# Minibinder design against a Rhodobacterales nuclease-like protein

The target was a nuclease-like protein from Rhodobacterales.

Target sequence: MPRRQGIHPGKPGQRVPSMKRFLIPVLLAVAVLSWLRDGGAPHGQATAMSRDNTISGRVARVTDGDTFTLSGQRRPIRVWGLDAPEWNQRGGAAATRALRDLIAGRQLTCRVRDIDRYDRIVGQCFLPDGTDITAWMIRKGVAREYCRFSGGYYGTCGRN

Starting binder: QPPFSFNPEERRRLDELHEELMRRLLQARQGGDPQAADQARQQFRQEKEQLQREAQERNRRAQ

Folding the sequences together gives this model.
């Protein structure tokens, strides 16, 4: 009976290697200390902004065609350079659906361009494959370039 | 008012203005200085408006 050969369904792909698992608690401790030194405990699990003004996270909710939230981020993210119709205006539902279909549940990386006076993050955001969601929404035809913000960054402001 | 768009150099200048704005906003926040934040926003608006005027003039001459 030498066939006690284990079929352990959860065996392959053991989580992180032992050394990486051992190091993870140290990195978490450094991150927590950085928050404390920056003026207090995290509020609502806000993710610390990196030194290059980048924030990353998984999309938690799409509010309308140019506004969404990331998991653990208190501030809503306003998509930089995008002018989508309001949810209750003509085309608003289509813009909201298009953004939701593009980004819901996905990881984004955002370059923070501003924090507005409503405490929203104004971000230029990218999918993992490098897709600029502002450019994509404009090309889809469900939203327009917000030229007062972008100054023509996406190249569609000079069109008649 | 005529439509305009930034060329690649004007886009790089806009990126630099945003980076400086963010640097000043974060600095003002660390120092608890809302007046410095207001000044940073005001200067950003002035510089962006100047960049936009320059881009509009360039675009007008190209047409």
């Amino acid at each position: 009976m030498p066939r006690r050969q284990g079929i352990h369904p959860g065996k392959p792909g053991q989580r992180v290697p032992s050394m990486k698992r051992f190091l993870i608690p140290v990195l978490l401790a450094v991150a927590v200390l950085s928050w404390l030194r920056d003026g207090g405990a995290p509020h609502g699990q806000a993710t610390a902004m990196s030194r290059d003004n980048t924030i990353s996270g998984r999309v938690a909710r799409v509010t309308d065609g140019d506004t969404f939230t990331l998991s653990g981020q208190r501030r809503p993210i306003r998509v930089w350079g995008l002018d989508a119709p309001e949810w209750n205006q003509r085309g608003g539902a289509a813009a909201t659906r298009a953004l939701r279909d593009l980004i819901a549940g996905r990881q984004l990386t955002c370059r923070v361009r501003d924090i507005d006076r409503y405490d929203r993050i104004v971000g230029q955001c990218f999918l993992p494959d490098g897709t600029d969601i502002t450019a994509w929404m404009i090309r889809k035809g469900v939203a327009r370039e917000y030229c007062r913000f972008s100054g023509g960054y996406y190249g569609t402001c000079g069109r008649n | 008012q005529p439509p305009f768009s930034f060329n690649p150099e004007e886009r790089r200048r806009l990126d630099e203005l945003h980076e400086e704005l963010m640097r000043r906003l974060l600095q003002a926040r660390q120092g608890g200085d809302p007046q410095a934040a207001d000044q940073a926003r005001q200067q950003f608006r002035q510089e962006k408006e100047q960049l936009q005027r320059e881009a509009q003039e360039r675009n007008r001459r190209a047409q």

All structures and outcomes described here were predicted by a model, and none was measured experimentally.

## Round 1: F6L/Q56R

For the F6L/Q56R variant, predicted binding strength grew sharply. In the binder's N-terminal loop, F6 had rested on target G151 and formed a backbone hydrogen bond with it. L6 lay along target G151, G152 and Y153, with the bond shifted to G152, while binder F4 gained a backbone bond to target C157. Position 56, in helix 2, made no lasting contact either way. A closer fit between the loops may explain the gain, though neither swap was tested alone. The variant became the current lead.

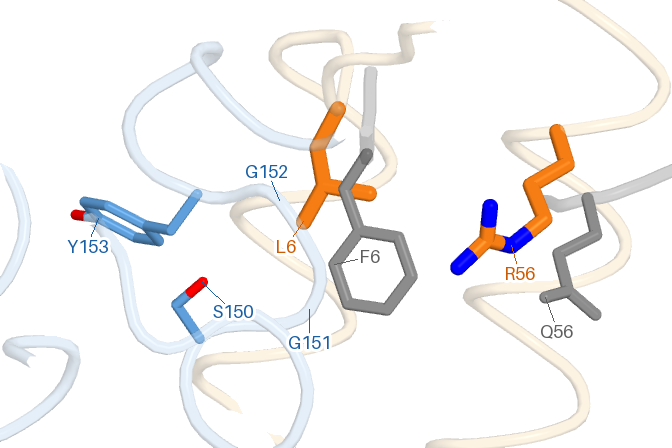
F6L/Q56R near target G151, G152 and Y153, with old side chains in gray, new ones in orange and target residues in blue. The close-ups each come from a single predicted structure, whose polar contacts are dashed; only those that persist from model to model count as bonds in the text.

## Round 2: L26N/R29A

Per the model, L26N/R29A probably boosted affinity for the target. In helix 1, L26 had leaned on target M49, whereas N26 hydrogen-bonded to target N53. A29 gave up the arginine's contact with target I115 and its salt bridge to D119, but also removed a positive charge from beside target R75. Binder D15 gained a hydrogen bond to target Y153. The new bonds and reduced repulsion may have outweighed the losses, and both swaps were carried forward.

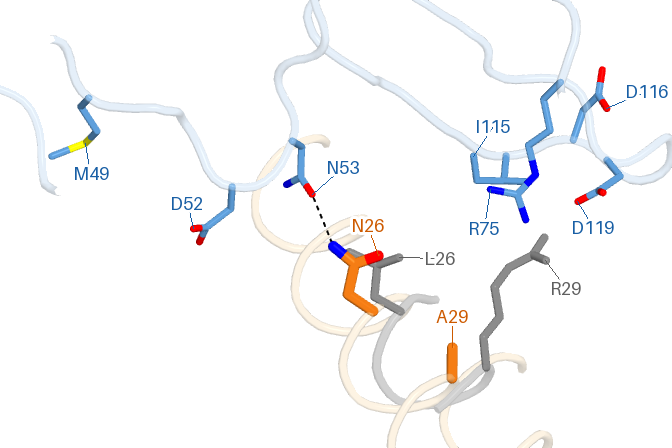
L26N/R29A with target M49, N53, R75, I115 and D119.

## Round 3: L6Y/R11L

L6Y/R11L was a probable large impairment to predicted binding. In the current lead, L6 lined the target's G151–Y153 loop and R11, in helix 1, lay against Y153. The model could not place the variant reliably, so its contacts were unknown. Tyrosine may have fitted the loop poorly, or leucine may have lacked arginine's reach. Neither swap was kept.

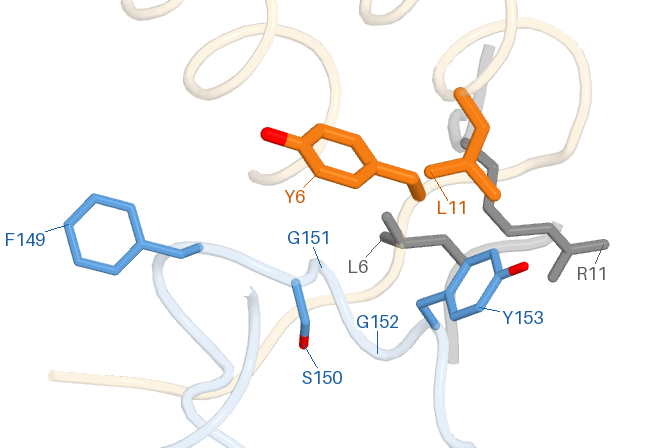
L6Y/R11L beside target G151, G152 and Y153.

## Round 4: L25I/N26Q

For L25I/N26Q, predicted binding to the target was lower. Position 25 in helix 1 only grazed target D114, as leucine or isoleucine. Q26 lost the hydrogen bond to target N53 and merely brushed M49 and N53, and the bond from binder D15 to target Y153 also disappeared. Glutamine's extra carbon may have carried the amide out of position. The current lead stood.

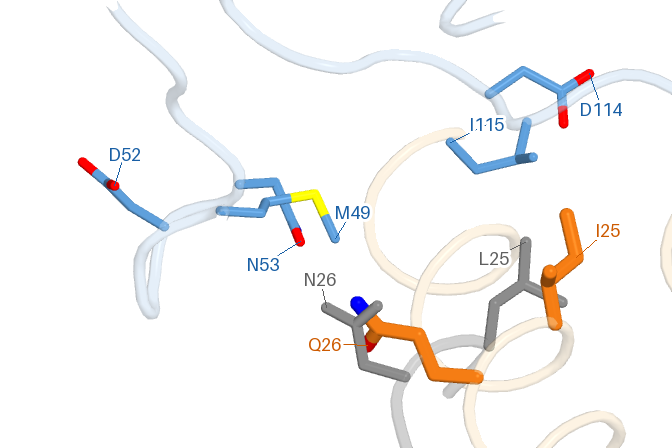
L25I/N26Q near target M49, N53 and D114.

## Round 5: M22T/R41I

With M22T/R41I, modelled binding strength shrank greatly, and the binder took a different pose. M22 in helix 1 had spanned target N53, V112, R113 and D114, but T22 reached only N53. R41 in helix 2 had formed a salt bridge with target D114 and a hydrogen bond to the I115 backbone. I41 could make neither and settled against target R75, I115 and D119. Either long side chain may have been anchoring the binder to this strand, and the pair was discarded.

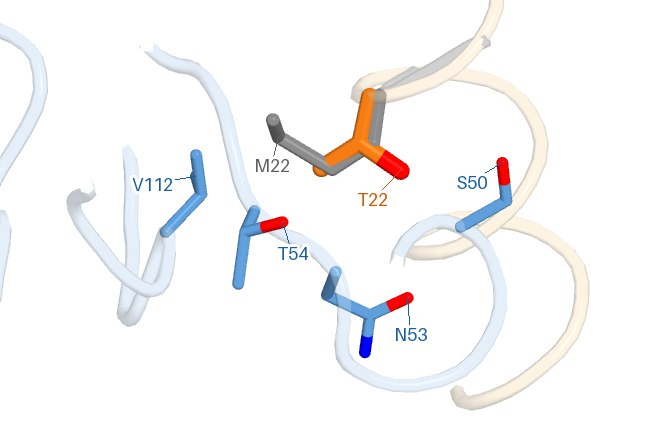
M22T near target N53 and V112, with the old binder laid onto the new pose.

## Round 6: P3L/H18Q

The model indicated that P3L/H18Q probably lowered affinity by a wide margin. In the binder's loop, L3 pressed against target T156, G158 and R159, where proline had only skimmed C157 and G158. In helix 1, Q18 still touched target R113 but lost histidine's hydrogen bond to its backbone, and binder D15 lost its bond to target Y153. The extra loop contact apparently could not offset these losses or that of proline's rigidity. Both swaps were dropped.

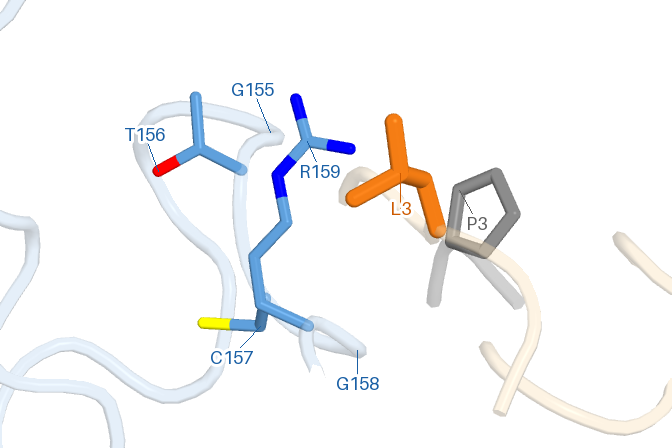
P3L beside target T156, G158 and R159.

## Round 7: D15Q/Q52V

D15Q/Q52V came out as a probable impairment in the predictions. D15 in helix 1 had formed a salt bridge with target R113 and a hydrogen bond to Y153, while neutral Q15 hardly reached target R111 and R113. V52 in helix 2 stayed against target G151, although binder F4 and S5 lost some loop contacts. Removing a negative charge beside the arginines was a plausible cause, but was not isolated. The current lead was retained.

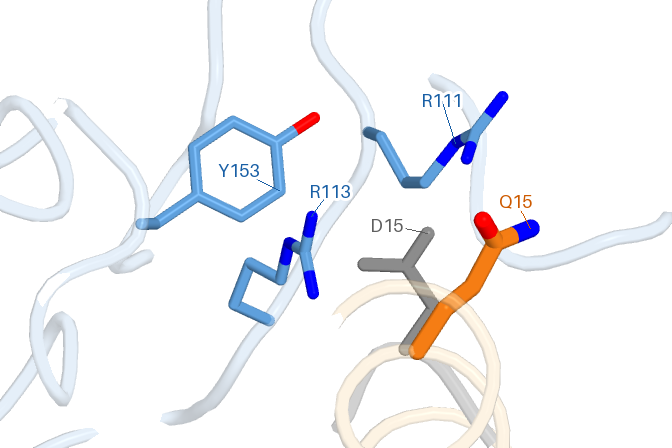
D15Q with target R111, R113 and Y153.

## Round 8: L14Q/Q52I

For L14Q/Q52I, computed binding held about steady. Q14 in helix 1 kept leucine's contact with target W80 and added a hydrogen bond to the S150 backbone, while I52 remained on target G151. Binder S5 and L6 each lost a loop contact, and D15 lost its bond to target Y153. Gains and losses may have cancelled, and that Y153 bond appeared not to be essential. The variant was not adopted.

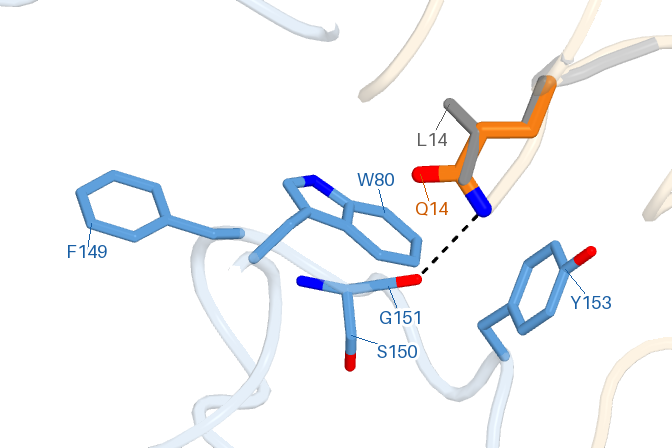
L14Q near target W80 and S150.

## Round 9: M22L/Q52R

For the M22L/Q52R variant, predicted binding strength shrank. L22 still touched target N53, V112 and R113 but no longer D114, and R52 stayed on target G151. Binder N26 and D15 lost their hydrogen bonds to target N53 and Y153, respectively. Branched leucine may have followed the strand less well than flexible methionine, though the added positive charge could also have hurt. Neither swap went forward.

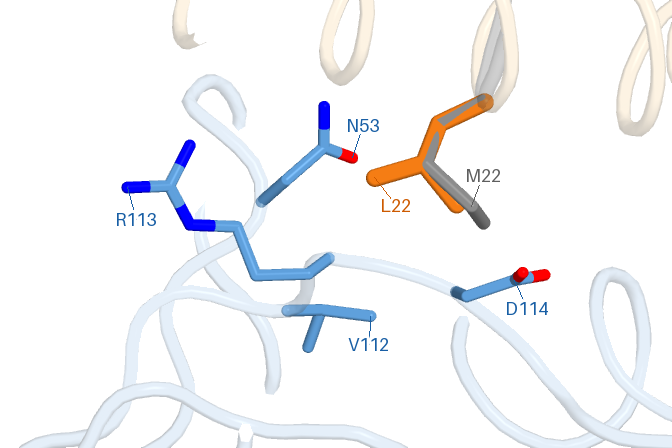
M22L with target N53, V112, R113 and D114, with the old binder laid onto the new pose.

## Round 10: D15A/R41E

Per the model, D15A/R41E probably lowered affinity severely, and no dependable bound arrangement emerged. In the current lead, D15 paired with target R113 and R41 with target D114. Alanine removed the first charge, and glutamate would have set a negative charge beside D114. This suggested that the charge pairing mattered, without showing which side mattered more. The variant was set aside.

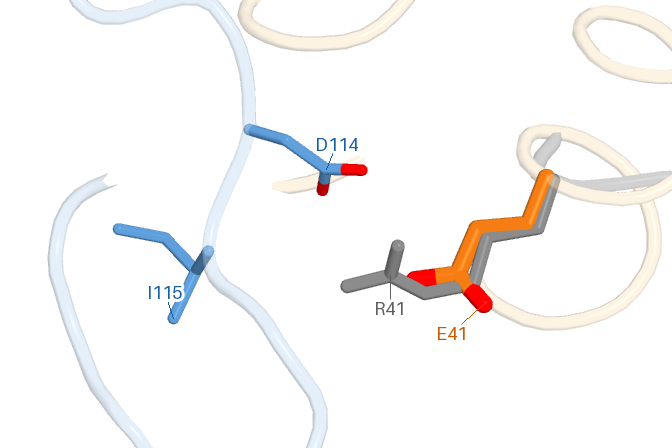
R41E near target D114 and I115, with the variant laid onto the earlier design's pose.

## Round 11: H18N

H18N was a probable impairment to modelled binding. Like histidine, N18 lay against target R113 and hydrogen-bonded to its backbone, and it added a bond to the side chain. Binder L21 also gained contact with target D114. These contacts did not explain the decline, though the histidine ring may have filled the space better. H18 was kept.

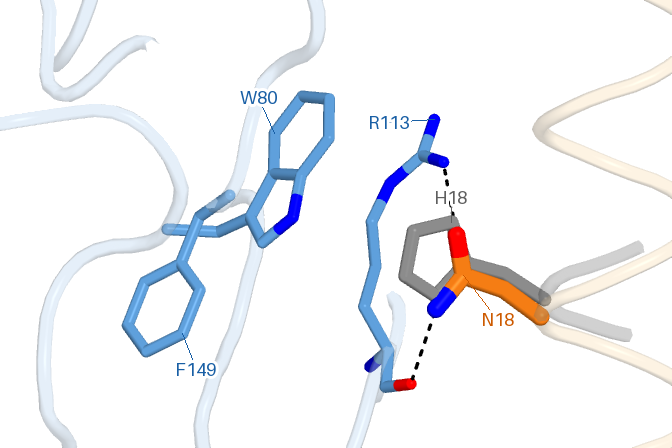
H18N beside target W80, R113 and F149.

## Round 12: R11M/H18S

For R11M/H18S, predicted binding was much lower, and the binder docked differently. M11 left target Y153 and only brushed R113. S18 lost histidine's hold on target R113, instead touching V112 and hydrogen-bonding to its backbone and to N53. Those bonds belonged to the altered pose and seemingly did not replace the original anchors. The current lead was unchanged.

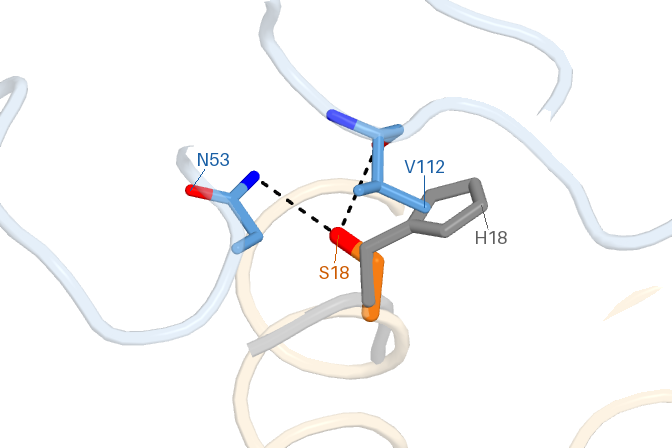
H18S near target N53 and V112, with the old binder laid onto the new pose.

## Round 13: Q52M

With Q52M, predicted binding strength grew. Methionine rested on target G151 just as glutamine had, while binder F4 and S5 lost contact with target G151 and G155, respectively. The contacts therefore gave no clear reason for the gain. A flexible, nonpolar side chain may have covered the exposed glycine better than an amide did. This variant became the current lead.

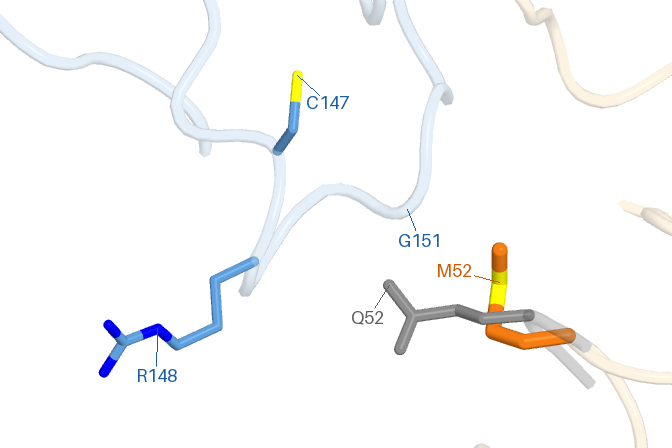
Q52M with target C147, R148 and G151.

## Round 14: P3I/D15E

According to the model, P3I/D15E probably cut affinity steeply. P3 now sat against target T156 and R159, whereas I3 only skimmed C157 through R159. E15 kept the salt bridge to target R113 but lost aspartate's links to R111 and Y153, and binder L6 lost its backbone bond to target G152. Preserving the charge was not enough in this pairing, perhaps because glutamate was too long or the loop loosened without proline. Both swaps were rejected.

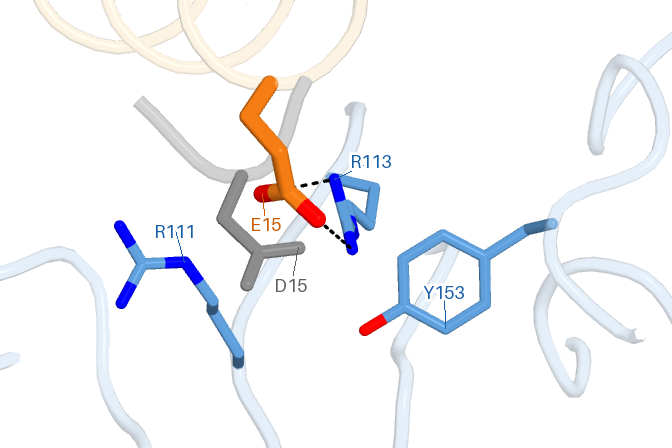
D15E beside target R111, R113 and Y153.

## Round 15: L14N

L14N was a probable major impairment to computed binding. L14 had sat against target W80, but N14 made only glancing contact with W80, R113 and Y153. Binder P3 and L6 also lost contacts along the target's loop. Since glutamine had reached W80 and been tolerated alongside Q52I, the problem may have been asparagine's short reach more than polarity alone. L14 stayed.

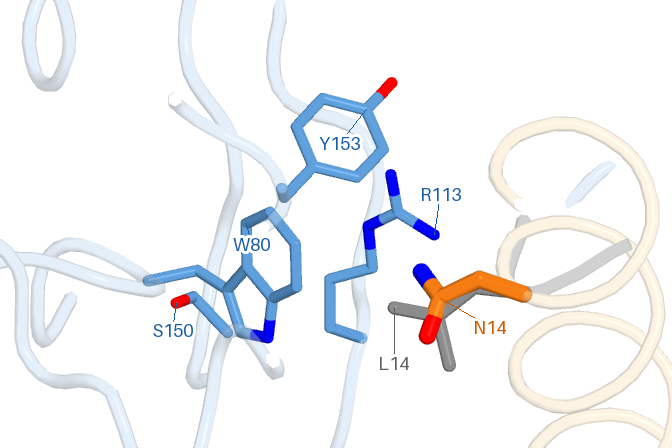
L14N near target W80, R113 and Y153.

## Round 16: L21Y

For L21Y, predicted binding was essentially steady. L21 in helix 1 had only grazed target R113 and D114, while Y21 lay against D114 and hydrogen-bonded to it. The added contact brought no clear benefit, possibly because the bond merely replaced one to water. The swap was not taken up.

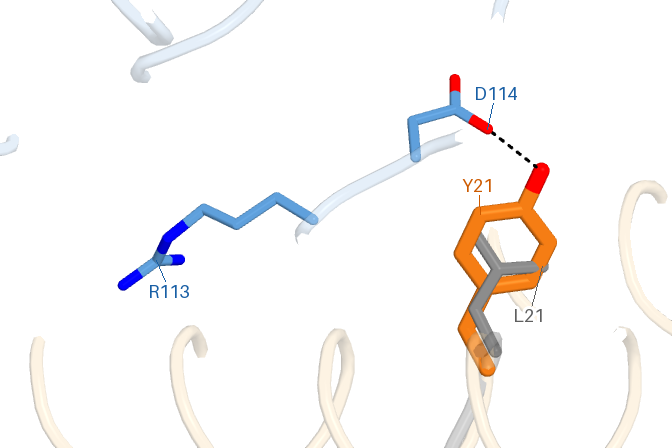
L21Y with target R113 and D114.

## Round 17: H18N/R45H

For the H18N/R45H variant, modelled binding strength shrank markedly. N18 again touched target R113 and bonded to its backbone and side chain. Position 45 in helix 2 had no persistent contact before or after. Binder F4 gained contact with target C157, and P3 lost it with T156. The drop exceeded that for H18N alone, but the contacts did not show why, and the current lead had since acquired M52. Neither swap was kept.

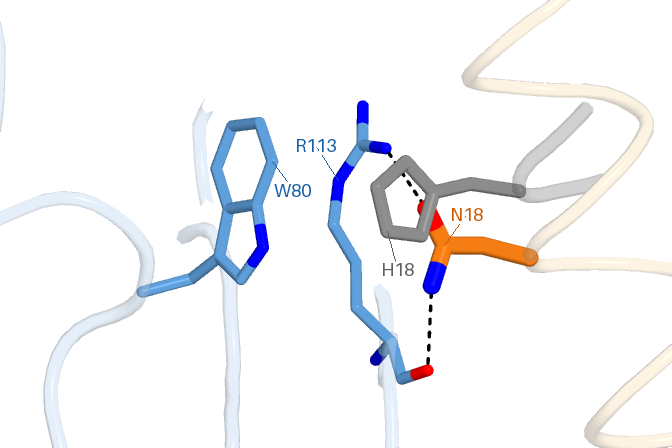
H18N near target W80 and R113.

## The final design

The best design overall came from round 13 and carried F6L/L26N/R29A/Q52M/Q56R. It was predicted to bind far better than the starting binder, with a confidently modelled interface.

Final binder: QPPFSLNPEERRRLDELHEELMRRLNQAAQGGDPQAADQARQQFRQEKEQLMREARERNRRAQ

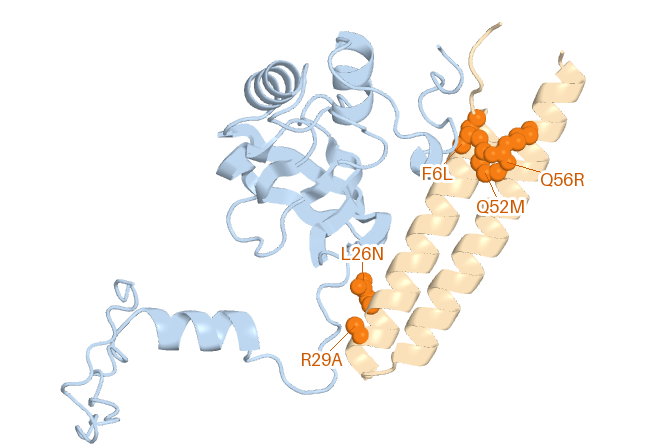
The whole final complex, with the target in pale blue, the binder in pale orange and side chains that differ from the start as orange spheres.

## What the target wants from a binder

Along the target's R111–I115 strand, the predictions favored a short acid at binder position 15 facing R111 and R113, histidine at 18 against R113, and methionine at 22 stretching from N53 to I115. They also favored arginine at 41, paired with target D114, and asparagine at 26 for target N53. Apart from H18, these preferences rested on paired swaps.

On the neighboring surface, the predictions favored leucine at binder position 14 against target W80 and methionine at 52 over G151, each supported by a single swap. Binder P3, F4 and L6 followed the target's G151–R159 loop, with F4 and L6 making backbone hydrogen bonds. Binder R11 rested on target Y153, and K48 bonded to the backbone of target R148 and F149, though K48 was never varied.

The predictions argued against asparagine at binder positions 14 and 18 and, less directly, against replacing P3 or R11, removing the charges at 15 and 41, or placing a positive charge near target R75. Extra hydrogen bonds at 18 and 21 brought no predicted gain, so the model appeared to favor side chains whose length and shape preserved the existing fit.